The target is a ribonuclease P protein component from unclassified Gammaproteobacteria: MGKELTLSKNLRRKKLTKEMFGWSVFSVTSEVSVFFNTNNDNKNSILVSIPKKAVKEAHKRNLLRRKTKEVFRLNAKREKTIDYLVRFNKFAEGFEGSLEDFFKNV

The starting binder is a nanobody (VHH) of 121 residues: QVQLVESGGGLVQAGGSLRLSCAASGYTDSINSMGWFRQAPGKEREGVAAMGLYPGYTLYADSVKGRFTISRDKGKNTVYLQMDSLKPEDTATYYCAAIEVTPGFDAIIHWGQGTQVTVSS

This is the structural model for those sequences.
Amino acid sequence: MGKELTLSKNLRRKKLTKEMFGWSVFSVTSEVSVFFNTNNDNKNSILVSIPKKAVKEAHKRNLLRRKTKEVFRLNAKREKTIDYLVRFNKFAEGFEGSLEDFFKNV
Amino acid sequence: QVQLVESGGGLVQAGGSLRLSCAASGYTDSINSMGWFRQAPGKEREGVAAMGLYPGYTLYADSVKGRFTISRDKGKNTVYLQMDSLKPEDTATYYCAAIEVTPGFDAIIHWGQGTQVTVSS
């Protein structure tokens, strides 16, 4: 499920849609939340959302994206067909273990 | 405007059980999920169990899977955490959390005041 895999149509759009408000949400830490929903695309997908107001520095946002996508790649179960949106409300360290546990148990 | 009140904490011997309750009041229409976090001294607050209110789901941390059960009262905005086979490692302050979703996908976490759980050996 690497980053070269296609996202669902909803996640490939740059604009988030109203129907995504009905997704399930789980906060893995106080800084990091995962919105998720089953899809019909026969594969998992991920989008990482880090607003500039949450993390101003681009290199820090890129670091969080890389860490998050690597945890997803290593831990999301291949038999699942789930779209994930991982949202940061501020810069976070030490979230990888909690996120790994989330992917293993969803 | 969301208020969360936890109860049910206490001191228990290892192998024992406790049941935590969390009652949500106030404006709860935008609450998407509720759950439990815990924080032990010197550690960061970690998720323990969560349930979706719509659509429904349940999730557990690996460390509590098979021992803890989250549930809710339909028609009351109350969630419970049944904690069985308690271990000293479960000692922590347990916080109820309710997750509000706003436009723009901000997840606003509302916290309870916490209830202490102490598991003696």

The site centers on a target strand that includes Ser24, Val25, Phe26 and Ser27. Around it lie the hydrophobic Met20, Phe21, Phe35, Phe36 and Phe102 and the basic Lys53 and Arg87. Numbering is sequential along each chain and follows no antibody scheme.

All structures and binding outcomes here are computed, and none is backed by experiment. Each variant is made from and compared with the baseline, the best design up to that point.

## Variant 1: position 99

Swapping isoleucine 99 to tyrosine in CDR3 worsens predicted binding sharply. Ile99 rests against target Val25, Phe26 and Ser27, whereas the tyrosine variant cannot be placed reliably on the target. A plausible reason is that the large ring does not fit so close to the central strand. The baseline is unchanged.

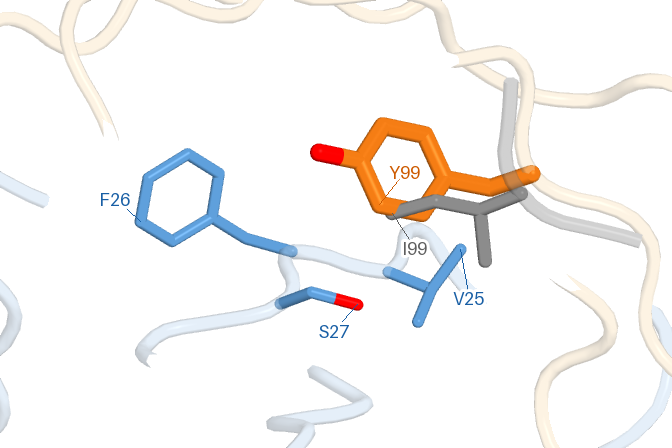
Isoleucine 99 to tyrosine beside target Val25, Phe26 and Ser27, with the old side chain gray, the new one orange and target residues blue. Here and below, any dashes link polar atoms that lie close in one sampled model; only those that persist from model to model count as bonds in the text.

## Variant 2: positions 54 and 109

For tyrosine 54 to arginine in CDR2 with isoleucine 109 to glutamine in CDR3, the computed effect on binding is roughly neutral. Either residue at 54 only grazes target Gly22. Ile109 lies against target Ser27 and Ser30, while Gln109 contacts Ser27 and hydrogen-bonds to it and to the Thr29 backbone. The new bonds bring no net gain in this pairing, and the baseline stands.

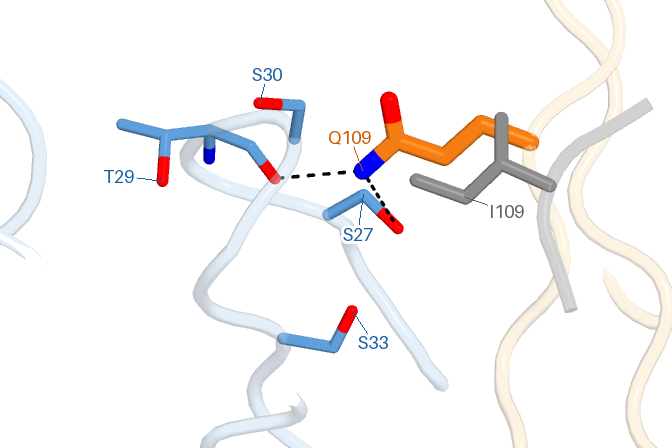
Isoleucine 109 to glutamine beside target Ser27, Thr29, Ser30 and Ser33.

## Variant 3: positions 105 and 109

If phenylalanine 105 to leucine is combined with isoleucine 109 to glutamine, both in CDR3, binding is expected to be better. Leu105 keeps the contacts with target Leu16, Met20 and Phe21 and the backbone hydrogen bond to Arg87, and exchanges Leu85 for Phe35. Gln109 again bonds to target Ser27 and the Thr29 backbone, here also touching Ser30. Leucine may fit the hydrophobic patch better and glutamine may suit its polar neighbors, but neither swap is isolated. Both are carried forward.

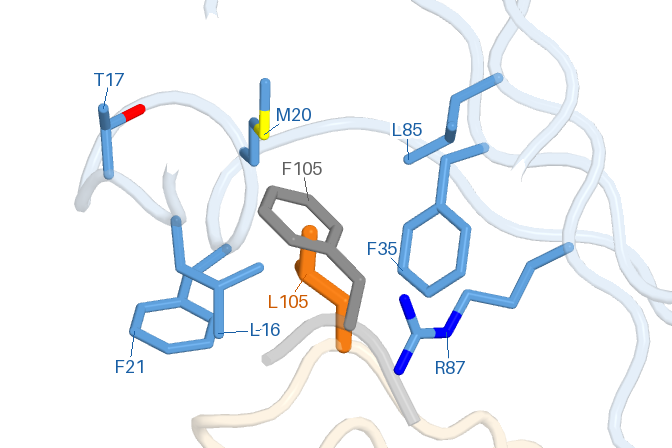
Phenylalanine 105 to leucine among target Leu16, Met20, Phe21, Phe35, Leu85 and Arg87.

## Variant 4: position 107

Swapping alanine 107 to valine in CDR3 improves modelled binding. Alanine reaches only target Phe35, and valine adds target Ser33. Nearby, binder Leu105 gains contact with target Arg87, and binder Asp106 recovers a salt bridge to Lys53 seen in the starting design. The branched side chain probably fills spare room and settles the loop. Val107 joins the baseline.

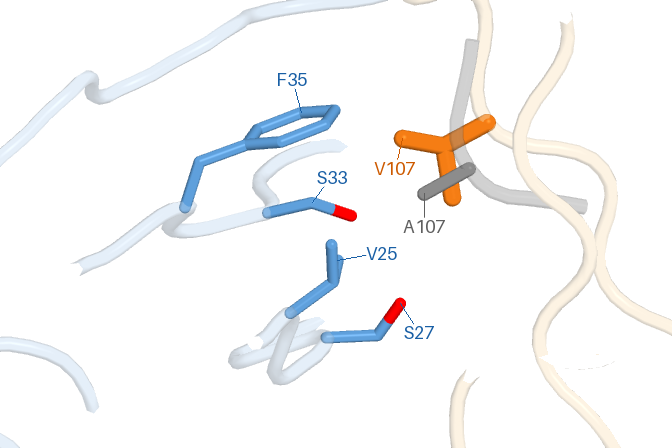
Alanine 107 to valine beside target Val25, Ser27, Ser33 and Phe35.

## Variant 5: positions 52, 54 and 57

For three CDR2 swaps, glycine 52 to serine, tyrosine 54 to arginine and tyrosine 57 to isoleucine, the predicted effect on binding is favorable. Where glycine has no lasting contact, Ser52 hydrogen-bonds to target Ser24 and lies against Phe26. Arg54 merely brushes target Gly22. Ile57 keeps target Phe36 and adds Phe26, giving up the tyrosine's contacts with Ser24 and Val25, including a bond to the Val25 backbone. Binder Pro55 also leaves target Trp23. The swaps cannot be credited separately here, and all three are kept.

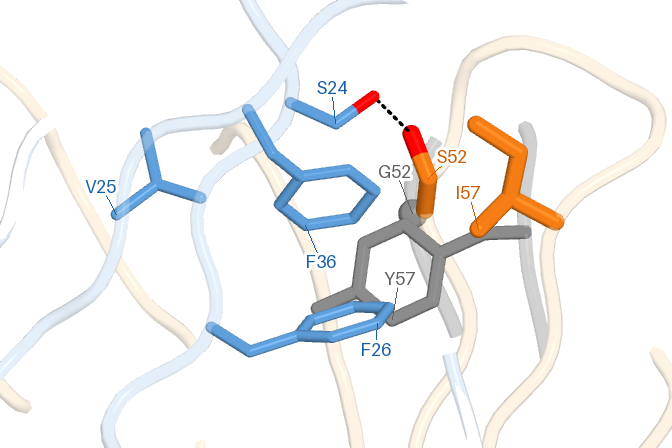
Tyrosine 57 to isoleucine and glycine 52 to serine beside target Ser24, Val25, Phe26 and Phe36.

## Variant 6: position 107

With valine 107 to histidine, binding is expected to be much poorer. Histidine retains target Ser33 and Phe35, adds a hydrogen bond to that serine and reaches Arg87. However, binder framework residues Asp62 and Lys65 lose contacts with target Asn105. The larger, polar ring may tilt the binder or be costly to bury, though the local contacts alone do not explain the drop. Val107 stays.

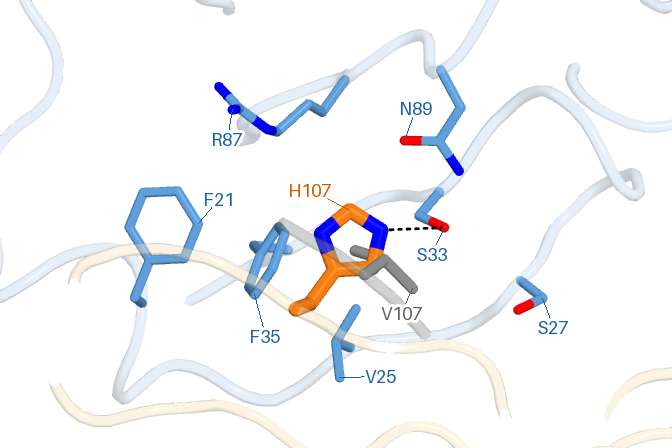
Valine 107 to histidine among target residues including Ser33, Phe35 and Arg87.

## Variant 7: positions 33 and 106

Swapping serine 33 to tyrosine in CDR1 and aspartate 106 to glycine in CDR3 greatly weakens predicted binding. In the baseline, binder Ser33 bonds to the target Val25 backbone and touches Phe26, while Asp106 forms salt bridges with target Lys53 and Arg87. The variant yields no trustworthy bound structure. Crowding at the strand and lost charge pairing could each contribute, and both swaps are dropped.

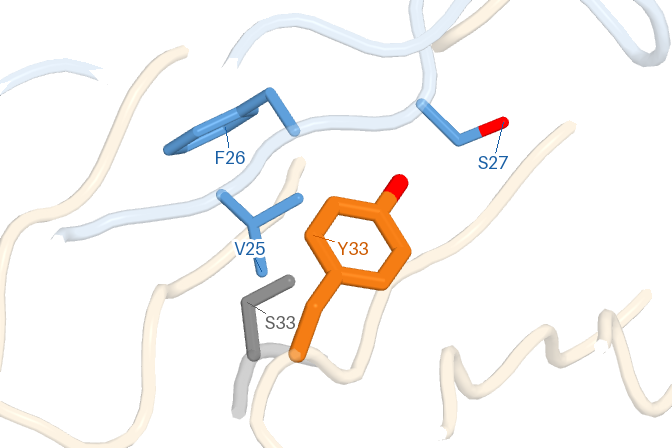
Serine 33 to tyrosine beside target Val25, Phe26 and Ser27.

## Variant 8: positions 32 and 106

For asparagine 32 to tyrosine in CDR1 with aspartate 106 to leucine, the computed effect on binding is strongly unfavorable. Asn32 hydrogen-bonds to the backbone of target Trp23 and Val25, whereas tyrosine only skims Phe21, Gly22 and Val25. Uncharged Leu106 loses both salt bridges and finds no stable partner. Two polar anchors disappear together, so their shares of the loss are unknown. Neither swap is kept.

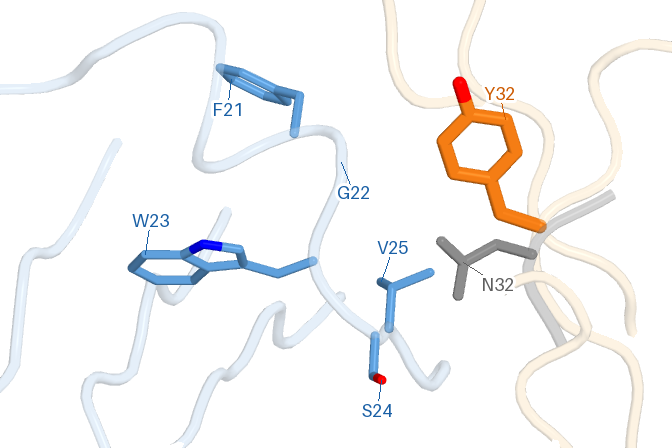
Asparagine 32 to tyrosine along target residues Phe21 to Val25.

## Variant 9: positions 33, 52 and 99

If serine 33 to proline, serine 52 to methionine and isoleucine 99 to valine are combined, binding is expected to be far poorer. All three original residues meet the target strand between Ser24 and Ser27, and the variant has no dependable placement. Proline cannot donate a hydrogen bond, and methionine replaces a small hydroxyl side chain with a long nonpolar one, so either could disrupt this close fit. The baseline remains.

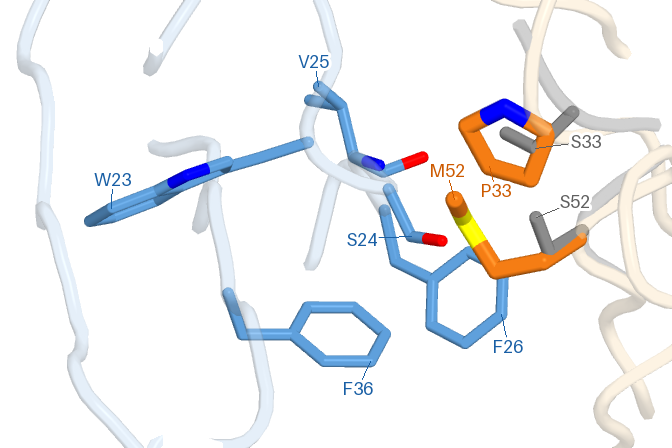
Serine 52 to methionine and serine 33 to proline, with the variant overlaid on the earlier design's pose, near target Trp23 to Phe26 and Phe36.

## Variant 10: position 52

Returning serine 52 to glycine worsens modelled binding sharply. The hydrogen bond to target Ser24 disappears, and contact with Phe26 becomes marginal. This single swap shows that Ser52 matters in the present CDR2, probably because it supplies a hydroxyl and close packing in very little space. Serine is retained.

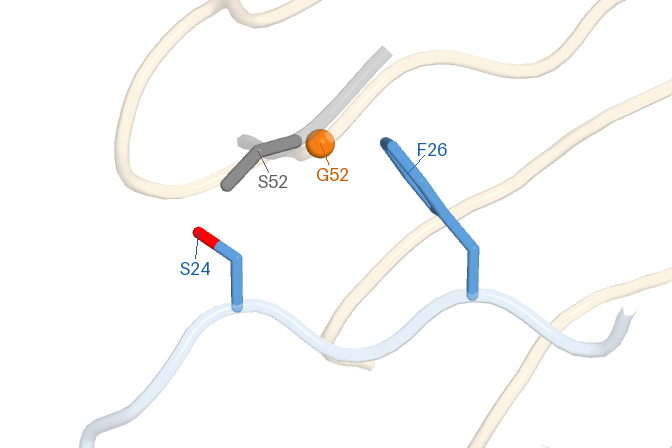
Serine 52 to glycine beside target Ser24 and Phe26.

## Variant 11: positions 32, 33 and 105

For asparagine 32 to arginine, serine 33 to glycine and leucine 105 to asparagine, the predicted effect on binding is unfavorable. Arg32 bonds to the backbone of target Phe21, Gly22 and Trp23, but positions 32 and 33 both lose their bonds to Val25. Binder Asn105 keeps only target Phe21, losing Leu16, Met20, Phe35 and the bond to Arg87. A polar amide seems ill suited to that patch, although the CDR1 swaps may share the blame. All three are discarded.

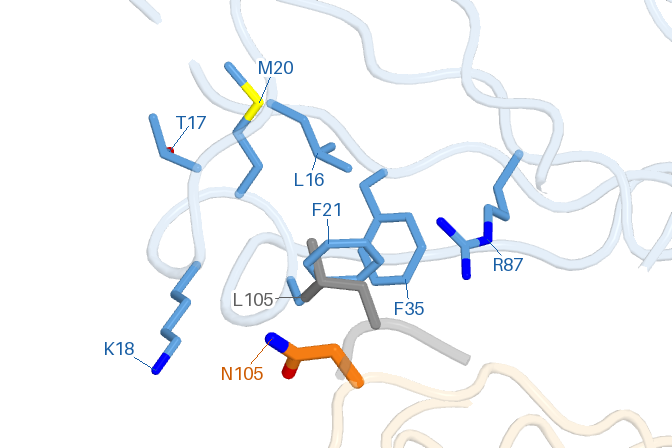
Leucine 105 to asparagine among target Leu16, Met20, Phe21, Phe35 and Arg87.

## Variant 12: position 99

With isoleucine 99 to valine alone, binding is expected to be comparable. Valine, one carbon smaller, holds target Val25 and lets go of Ser27, a contact that appears dispensable. This suggests that the loss in variant 9 stems mainly from one or both serine swaps. The baseline keeps Ile99.

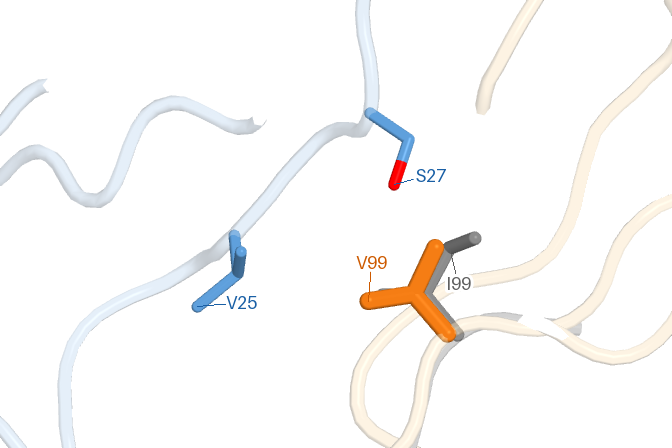
Isoleucine 99 to valine beside target Val25 and Ser27.

## Variant 13: positions 99 and 103

Swapping isoleucine 99 to valine together with proline 103 to tryptophan in CDR3 worsens predicted binding. Val99 again touches only target Val25. Pro103 sits against target Phe21, which the much larger tryptophan hardly reaches. Since the valine alone changes little, tryptophan is the likelier cause, perhaps because proline also shapes the loop. Neither swap is adopted.

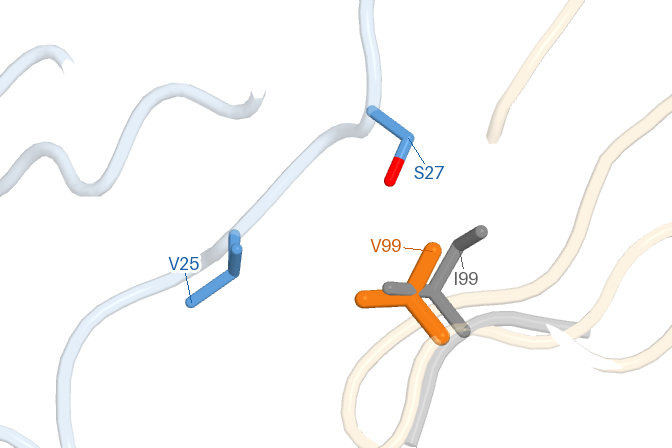
Isoleucine 99 to valine in this variant, with target Val25 and Ser27.

## Variant 14: positions 59 and 105

For leucine 59 to methionine in CDR2 with leucine 105 to phenylalanine, the computed effect on binding is unfavorable. Met59 preserves contact with target Phe26, Phe102, Asn105 and Val106. Phe105 keeps target Phe21 and the bond to Arg87, but trades Leu16, Met20 and Phe35 for Lys18. That retreat from the hydrophobic patch points to position 105, although a cost from methionine is not excluded. Both leucines stay.

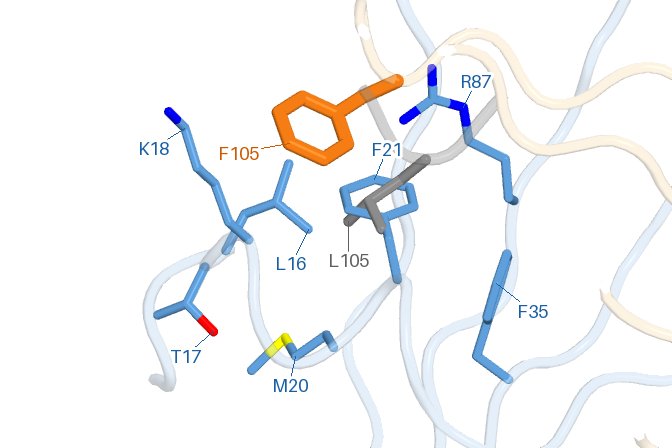
Leucine 105 to phenylalanine among target Leu16, Lys18, Met20, Phe21, Phe35 and Arg87.

## Variant 15: position 106

With aspartate 106 to asparagine, binding is expected to be much poorer. The salt bridges to target Lys53 and Arg87 give way to a hydrogen bond with Arg87, and binder Asp62 and Lys65 lose contacts with target Asn105. Because aspartate and asparagine are almost the same shape, the negative charge is very likely what matters. Asp106 is retained.

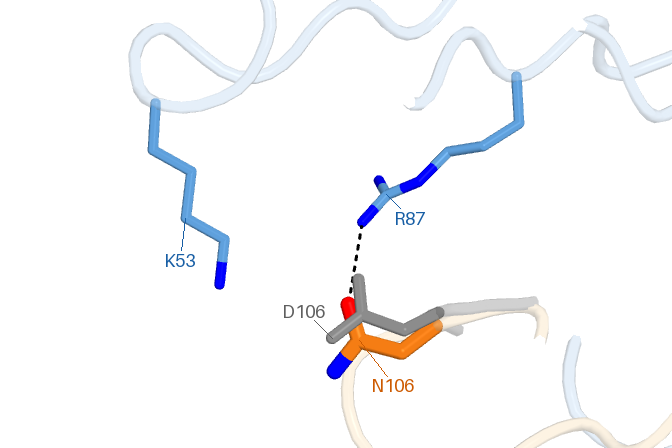
Aspartate 106 to asparagine beside target Lys53 and Arg87.

## Variant 16: positions 57, 59 and 106

Swapping isoleucine 57 to valine, leucine 59 to methionine and aspartate 106 to tyrosine weakens modelled binding. Val57 holds target Phe36 but not Phe26, and Met59 keeps the leucine's partners. Tyr106 forms no salt bridge and only grazes target Lys53, while binder Asn32 loses its bonds to the target backbone. Lost charge is again a likely cause, though the contacts do not clearly explain why the drop is smaller than with asparagine. The baseline stands.

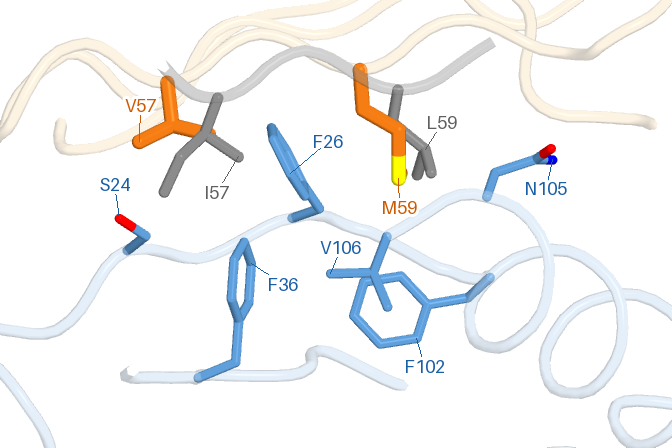
Leucine 59 to methionine and isoleucine 57 to valine near target Phe26, Phe36, Phe102, Asn105 and Val106.

## Variant 17: position 55

For proline 55 to asparagine in CDR2, the predicted effect on binding is favorable. Proline has no lasting target contact in this baseline, whereas the asparagine hydrogen-bonds to target Ser24, also the partner of binder Ser52. The new bond, perhaps helped by a freer backbone, appears to outweigh the loss of contact between binder Ile57 and target Phe26. Asn55 is carried forward.

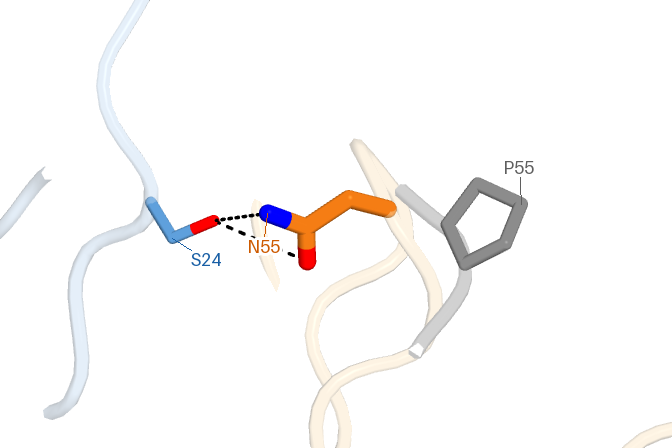
Proline 55 to asparagine beside target Ser24.

## Variant 18: positions 32 and 109

If asparagine 32 to tryptophan is paired with glutamine 109 to alanine, binding is expected to be far poorer. Asn32 bonds to the backbone of target Trp23 and Val25, and Gln109 to Ser27 and the Thr29 backbone. No reliable complex emerges for the variant, plausibly because it removes amides at both ends of the strand and adds bulk at one. Both swaps are dropped.

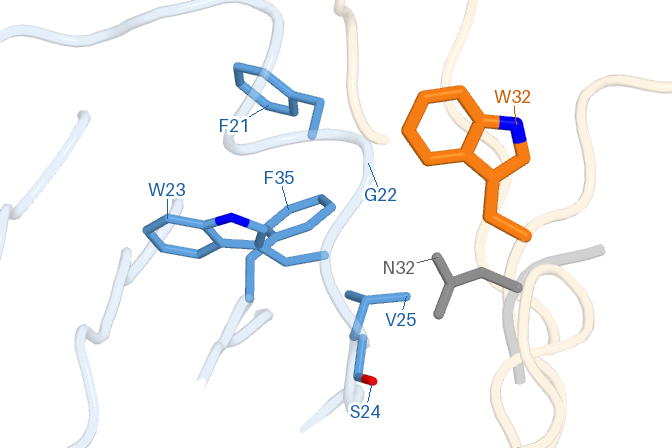
Asparagine 32 to tryptophan near target Phe21 to Val25 and Phe35.

## Final design

The best design is variant 17, with a confidently modelled interface and far better predicted binding than the start. It carries the new residues Ser52, Arg54, Asn55 and Ile57 in CDR2 and Leu105, Val107 and Gln109 in CDR3.

Its sequence is: QVQLVESGGGLVQAGGSLRLSCAASGYTDSINSMGWFRQAPGKEREGVAAMSLRNGITLYADSVKGRFTISRDKGKNTVYLQMDSLKPEDTATYYCAAIEVTPGLDVIQHWGQGTQVTVSS

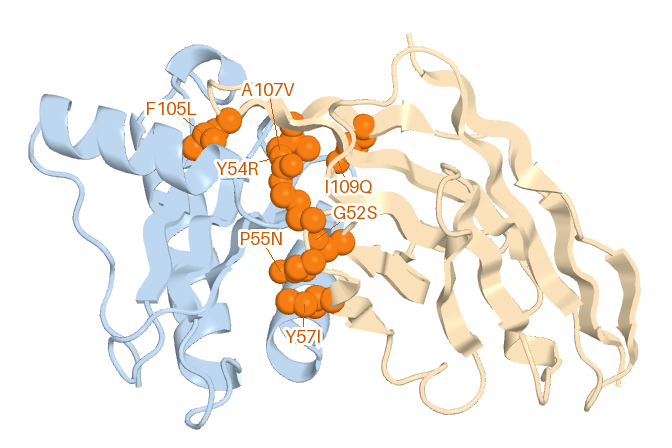
The final complex, with the target pale blue, the binder pale orange and side chains that differ from the start as orange spheres.

## What the target wants

Along the target's central strand, the predictions favor hydrogen-bonding side chains of modest size. Binder Asn32 and Ser33 engage the target backbone, Ser52 and Asn55 share target Ser24, and Gln109 reaches target Ser27 and Thr29. Single swaps support Ser52 and Asn55, while evidence for the others comes from combinations.

On the hydrophobic surfaces, they favor compact aliphatic residues: isoleucine or valine at 99 against target Val25, valine at 107 against Phe35 and, less directly shown, leucine at 105 and proline at 103 against Phe21. Binder Ile57 and Leu59 cover the patch formed by target Phe26, Phe36 and Phe102. Beside target Lys53 and Arg87, they favor the negative charge of Asp106, as every variant lacking it fares worse.

The predictions argue against removing that charge, stripping the side chain from position 52, or placing tyrosine at 99 or histidine at 107. Large aromatic rings at binder positions 32, 33 and 103 also appear only in variants with poorer computed binding.